Changes to a nanobody against an HMA domain-containing protein

The target was an HMA domain-containing protein from Phytohabitans suffuscus.

Target sequence: MPAAFSLTVAGMTTAFTAMDVVSIVENLPGVHRAQASVPAGRVVVDADPAGIDPHTLAAVLTTAGYPSLLEQP

Starting nanobody, numbered sequentially rather than by an antibody scheme: QVQLQESGGGLVQPGGSLRLSCAASGSTSSIIAIGWYRQVPGKERELVATILKDGDTFFADSARGRFTISRGNAKNTVYLQMNNLKPEDTAVYYCWSFAYRYKPSLTWGQGTQVTVSS

The predicted pose of the binder on its target:
Amino acid sequence: MPAAFSLTVAGMTTAFTAMDVVSIVENLPGVHRAQASVPAGRVVVDADPAGIDPHTLAAVLTTAGYPSLLEQP
Amino acid sequence: QVQLQESGGGLVQPGGSLRLSCAASGSTSSIIAIGWYRQVPGKERELVATILKDGDTFFADSARGRFTISRGNAKNTVYLQMNNLKPEDTAVYYCWSFAYRYKPSLTWGQGTQVTVSS
């Protein structure tokens, strides 16, 4: 079953950085798609709940240079 | 650009242990996460464990407490130690790596069979 996760993402301030963030997230296993909002500094991720740990999403983005935190529902 | 070679699968009795290895080669300096998925025939792949380049680890609930994930001395080999194996752990185990420098890259291994039966 798909699930949606939201992350607060720092450094995603332009269309280019938003595309980069989306590309990073969508290339992780278990992720179906991601939608970024530059004004909100937020990424919403549609993924299999058994396919990716949400804290892994935040940690990968942080390691890639976009400090990120998993948002509470 | 990254190649993955899995090994260590096999047949084991319930309660036994196996250690899977995933050796990465090629452009490995950009790898930021390595992990394991497994697939039972007829089901979707599911997460088992992930290790990040900084050493942080994450586990699926089914693996927590029984499996560990670690990096070898050379840092290009990742091990999944599986203890107290149960028949429901029977699956093909796939190593994967996620690399990022200028663009993201996901690589999968070919899979290694783990069979747990008496």

Nothing was measured in a laboratory: every structure and outcome below was a computer prediction.

The first candidate combined Phe58Tyr in the binder's CDR2 with Tyr100Asn in CDR3. Phe58 had rested on the target's His55, Thr56 and Ala59, while Tyr100 had hydrogen-bonded to target Asp20 and touched Ile24 and Ala64. Predicted engagement of the target waned sharply, and the starting design remained the incumbent, the best so far. No reliable pose emerged. Asparagine may have been too short to replace tyrosine, though the new hydroxyl at 58 could also have interfered.

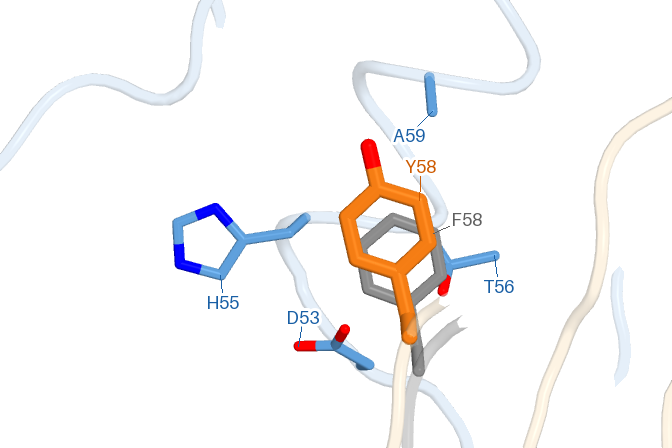
Phe58Tyr, with the old side chain gray, the new one orange, and target Asp53, His55, Thr56 and Ala59 blue. The close-ups each come from a single predicted structure, whose polar contacts are dashed; the description keeps to bonds found in a majority of the models.

The next candidate paired Leu52Ile in CDR2 with Phe98Leu in CDR3. Leu52 had touched target Ala59, and Phe98 had covered target Ile24, Asn27, Leu28 and Val60. The modelled interaction gained strength over the incumbent, and both changes were kept. Ile52 reached target Thr63 as well as Ala59, whereas Leu98 retained only Asn27 and Leu28. Isoleucine's branching perhaps suited the helix surface better, but the two contributions could not be separated.

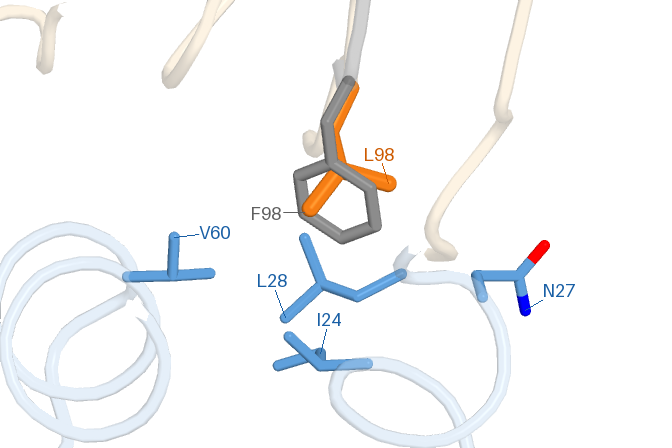
Phe98Leu beside target Ile24, Asn27, Leu28 and Val60.

Ile52Thr came with Tyr102Arg in CDR3. Ile52 had lain against target Ala59 and Thr63, while Tyr102 had only grazed target Asp20. Per the model, the pair probably lowered affinity, and it was dropped. Thr52 scarcely reached either partner, and Arg102 formed no salt bridge with Asp20. Binder Asp54 gained a hydrogen bond to target Thr63, apparently too little to repay the lost nonpolar packing.

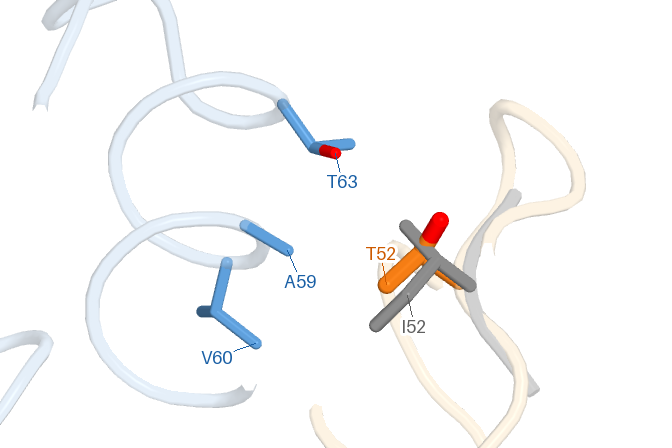
Ile52Thr beside target Ala59, Val60 and Thr63.

Tyr100Gln and Pro104Ala both altered CDR3, where Tyr100 had met target Asp20, Ile24 and Ala64, and Pro104 had sat against target Ser23, Ile24 and Asn27. The prediction marked this as probably a worse binder, so the incumbent stayed. Gln100 kept the hydrogen bond and the Ile24 contact but lost Ala64, and Ala104 touched only Ile24. Binder Tyr37 also lost its hydrogen bond to the backbone of target Pro29. The smaller side chains likely covered the target less well.

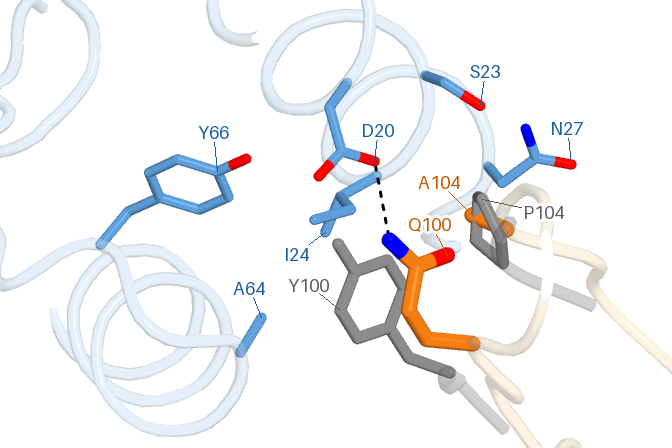
Tyr100Gln and Pro104Ala among target Asp20, Ser23, Ile24, Asn27 and Ala64.

Pro104Arg replaced that same proline on target Ser23, Ile24 and Asn27. As I read the prediction, it was a large loss for binding, and proline stayed. The complex could not be placed with confidence. A long, charged side chain plausibly fitted poorly where a compact ring had met the helix.

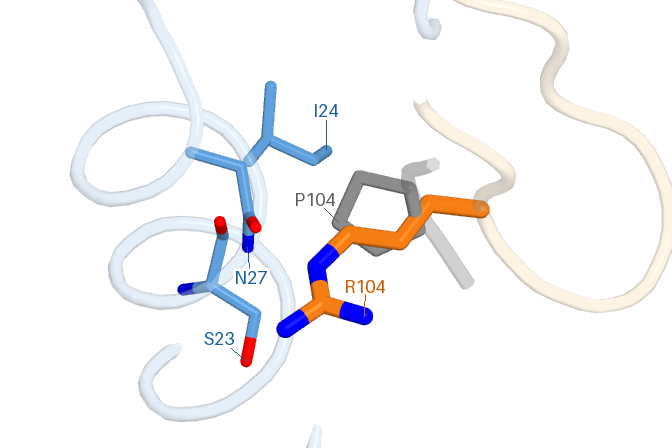
Pro104Arg beside target Ser23, Ile24 and Asn27.

Ile52Leu and Asp54Asn followed in CDR2. Ile52 had spanned target Ala59 and Thr63, while Asp54 had made no lasting contact. Computed engagement waned, and neither change was kept. Leu52 touched Ala59 alone, and Asn54 found no steady partner. This suggested that reaching Thr63 mattered, although removing the charge at 54 might have contributed.

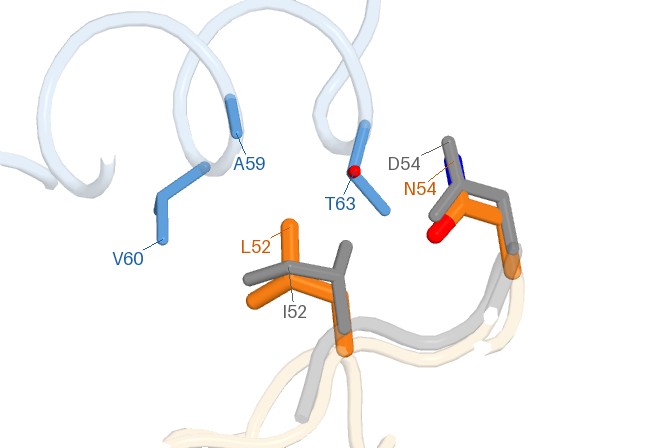
Ile52Leu and Asp54Asn with target Ala59, Val60 and Thr63.

Pro104Leu put a larger nonpolar residue in place of the proline contacting target Ser23, Ile24 and Asn27. The predicted interaction lost much of its strength against the incumbent, and the change was discarded. No dependable pose was found. Nonpolar character alone seemed insufficient, perhaps because proline also held CDR3 in shape.

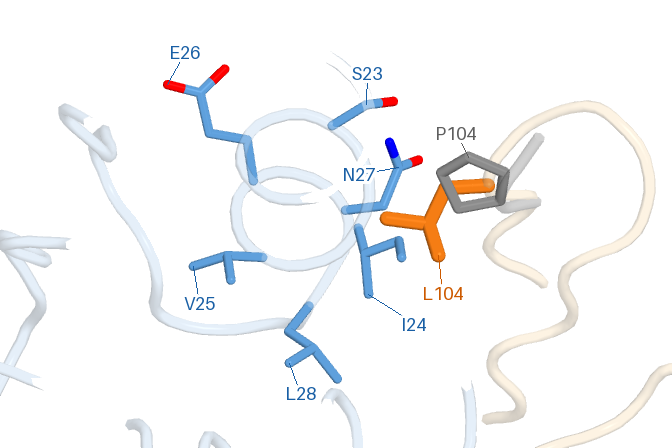
Pro104Leu laid onto the earlier design's pose, near target Ser23, Ile24 and Asn27.

Tyr100Lys and Lys103Tyr came together in CDR3. Tyr100 had hydrogen-bonded to target Asp20 and leaned on Ile24 and Ala64, while Lys103 had lacked a steady partner. Per the model, the pair probably boosted affinity, and this candidate became the incumbent. Lys100 formed a salt bridge with Asp20 while still touching Ile24, and binder Ile32 gained contact with target Val60. Tyr103 made no lasting contact, so the charge pairing was the likelier explanation, though it was never tested alone.

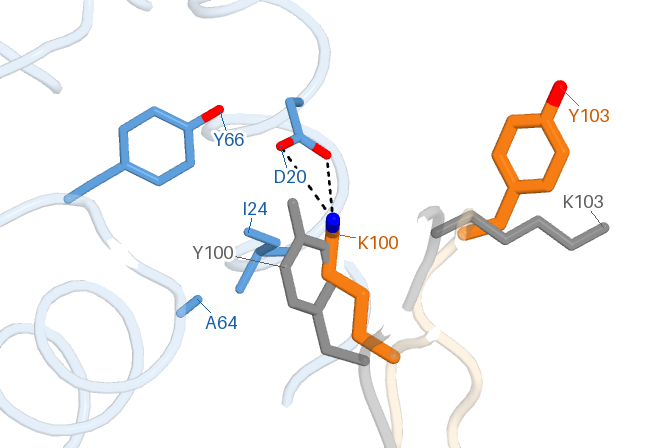
Tyr100Lys and Lys103Tyr with target Asp20, Ile24, Ala64 and Tyr66.

Ile32Phe enlarged a CDR1 residue that had nestled against target Val60 and Thr63. The computed verdict was probably a far worse binder, and isoleucine stayed. There was no trustworthy pose to inspect, but the rigid ring may have been too bulky beside that helix.

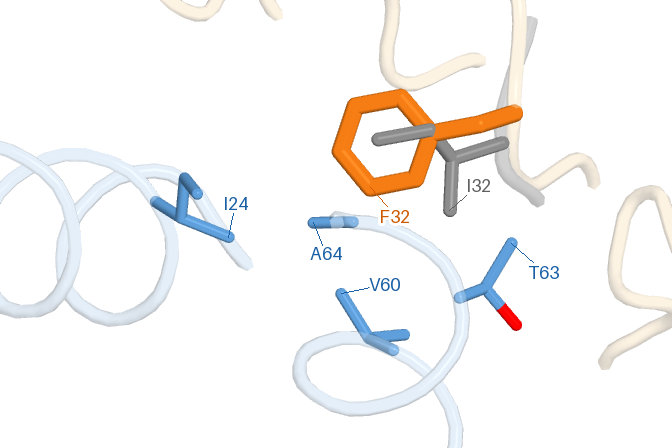
Ile32Phe among target Ile24, Val60, Thr63 and Ala64.

Another candidate joined Pro104Leu to Leu106Ile in CDR3. Pro104 had touched target Ser23, Ile24 and Asn27, and Leu106 had touched target Asn27 and Pro29. I read the prediction as a large loss for binding, and both changes were dropped. The pose was uncertain. Pro104Leu alone had done similar damage earlier, so little could be learned about Leu106Ile.

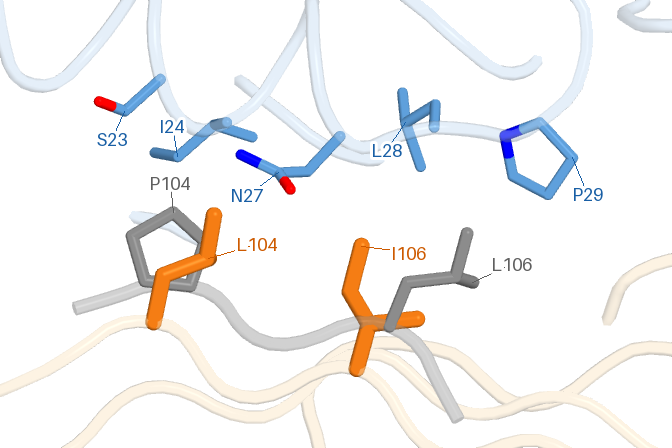
Pro104Leu and Leu106Ile beside target Ser23, Ile24, Asn27, Leu28 and Pro29.

Ile32Val trimmed one carbon from the side chain resting on target Val60 and Thr63. Modelled engagement waned, and the incumbent stood. Valine kept both partners, so the contacts did not explain the decline.

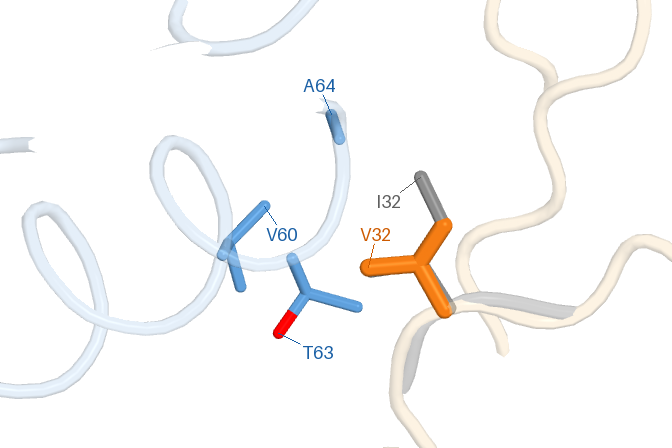
Ile32Val beside target Val60, Thr63 and Ala64.

Ile32Val was then combined with Ile52Gln. The two isoleucines had shared target Thr63, with Ile32 also on Val60 and Ile52 on Ala59. The predicted interaction weakened greatly against the incumbent, and the pair was set aside without a reliable pose. Because Ile32Val alone had cost less, glutamine likely added harm by bringing a polar amide to a largely nonpolar patch.

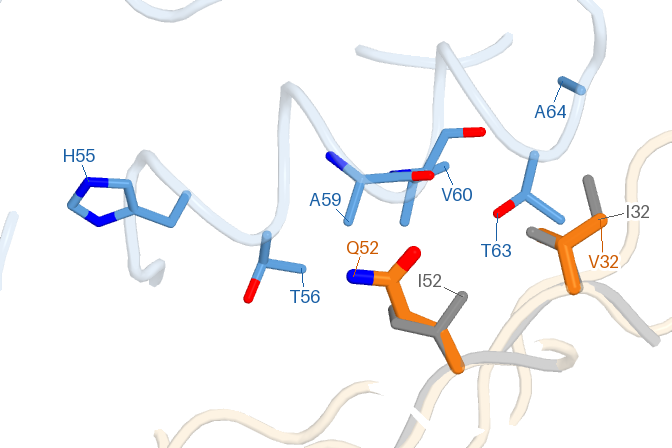
Ile52Gln and Ile32Val laid onto the earlier design's pose, near target Thr56, Ala59, Val60 and Thr63.

Ile52Phe placed an aromatic ring where isoleucine had met target Ala59 and Thr63. Per the model, it probably lowered affinity steeply, and it was not kept. No convincing arrangement emerged. Alongside the other replacements at 52, this suggested that shape mattered as well as nonpolar character.

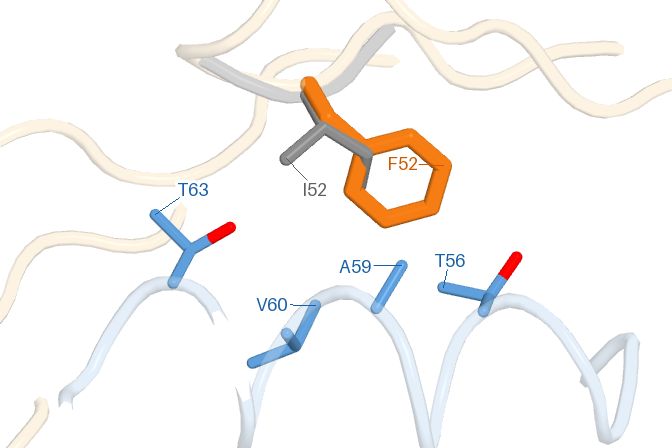
Ile52Phe laid onto the earlier design's pose, near target Thr56, Ala59, Val60 and Thr63.

Ala33Val enlarged a CDR1 residue that had only brushed target Val60. The prediction marked it as probably a better binder, and it became the incumbent. Val33 now packed against Val60, and binder Thr50 gained packing and a hydrogen bond with target Thr56, although binder Leu106 lost contact with target Asn27. The added methyl groups probably filled a small gap.

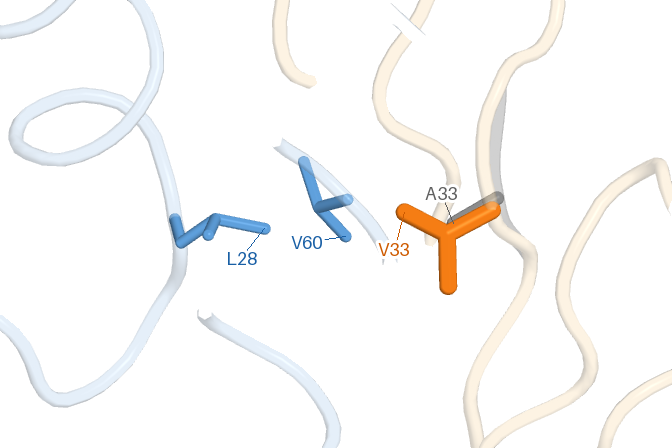
Ala33Val beside target Leu28 and Val60.

Ile32Gln came with Lys100Tyr. Ile32 had contacted target Val60 and Thr63, while Lys100 had paired with target Asp20 and touched Ile24. To my eye, the prediction showed a large loss for binding, and the incumbent stayed. The pose was unresolved. Tyrosine could not supply the salt bridge, but earlier designs had accommodated it, so polar glutamine at 32 probably shared the blame.

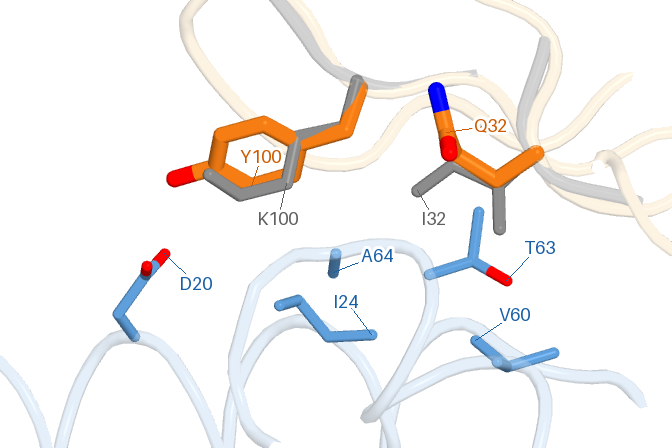
Lys100Tyr and Ile32Gln laid onto the earlier design's pose, near target Asp20, Ile24, Val60 and Thr63.

Lys100Trp replaced the lysine on target Asp20 and Ile24 with a broad, uncharged ring system. Predicted engagement waned sharply, and lysine stayed. With no credible pose, lost charge pairing and excess bulk were both possible causes.

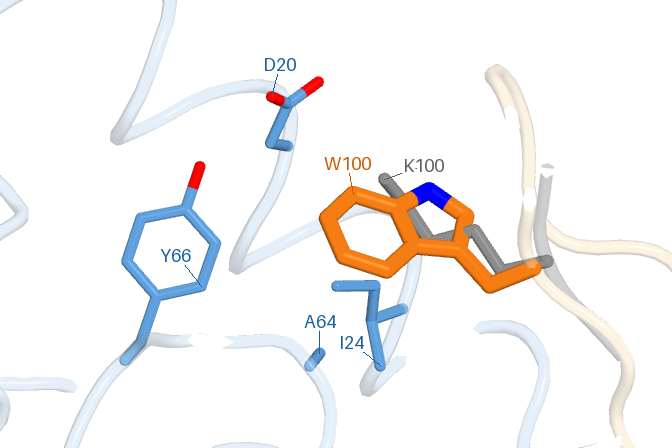
Lys100Trp among target Asp20, Ile24, Ala64 and Tyr66.

The best design overall carried Ala33Val, Leu52Ile, Phe98Leu, Tyr100Lys and Lys103Tyr. It was predicted to bind far better than the start, with a confidently modelled interface.

Final sequence: QVQLQESGGGLVQPGGSLRLSCAASGSTSSIIVIGWYRQVPGKERELVATIIKDGDTFFADSARGRFTISRGNAKNTVYLQMNNLKPEDTAVYYCWSLAKRYYPSLTWGQGTQVTVSS

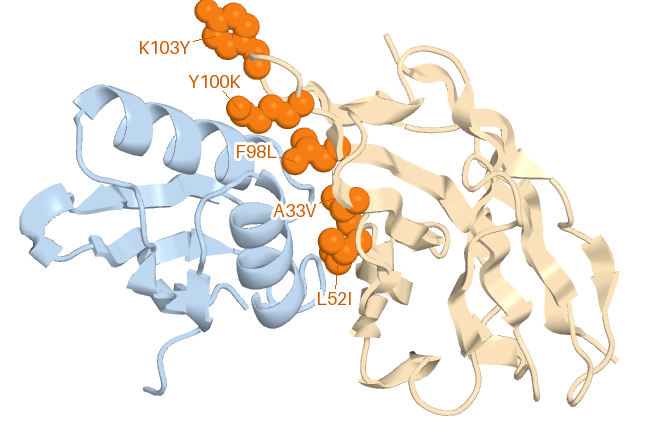
The whole final complex, with the target pale blue, the binder pale orange, and side chains that differ from the start as orange spheres.

The predictions favored medium-sized, branched, nonpolar side chains against the target helix bearing Ala59, Val60 and Thr63: isoleucine at binder positions 32 and 52, and valine at 33. Binder Phe58 and Thr50 extended that contact around target Thr56. Along the helix from target Asp20 to Asn27, the favored binder offered a positive lysine at 100, a compact proline at 104 and leucine at 98, although the lysine and leucine each arrived with a second change.

The binder's Trp96, Leu106 and Trp108 surrounded target Pro29, while its Tyr37 and Leu47 hydrogen-bonded to the backbone of target loops, but none of these was varied alone. The predictions argued against replacing binder Pro104, putting aromatic or polar residues at 32 or 52, shortening Ile32, or trading Lys100 for tryptophan.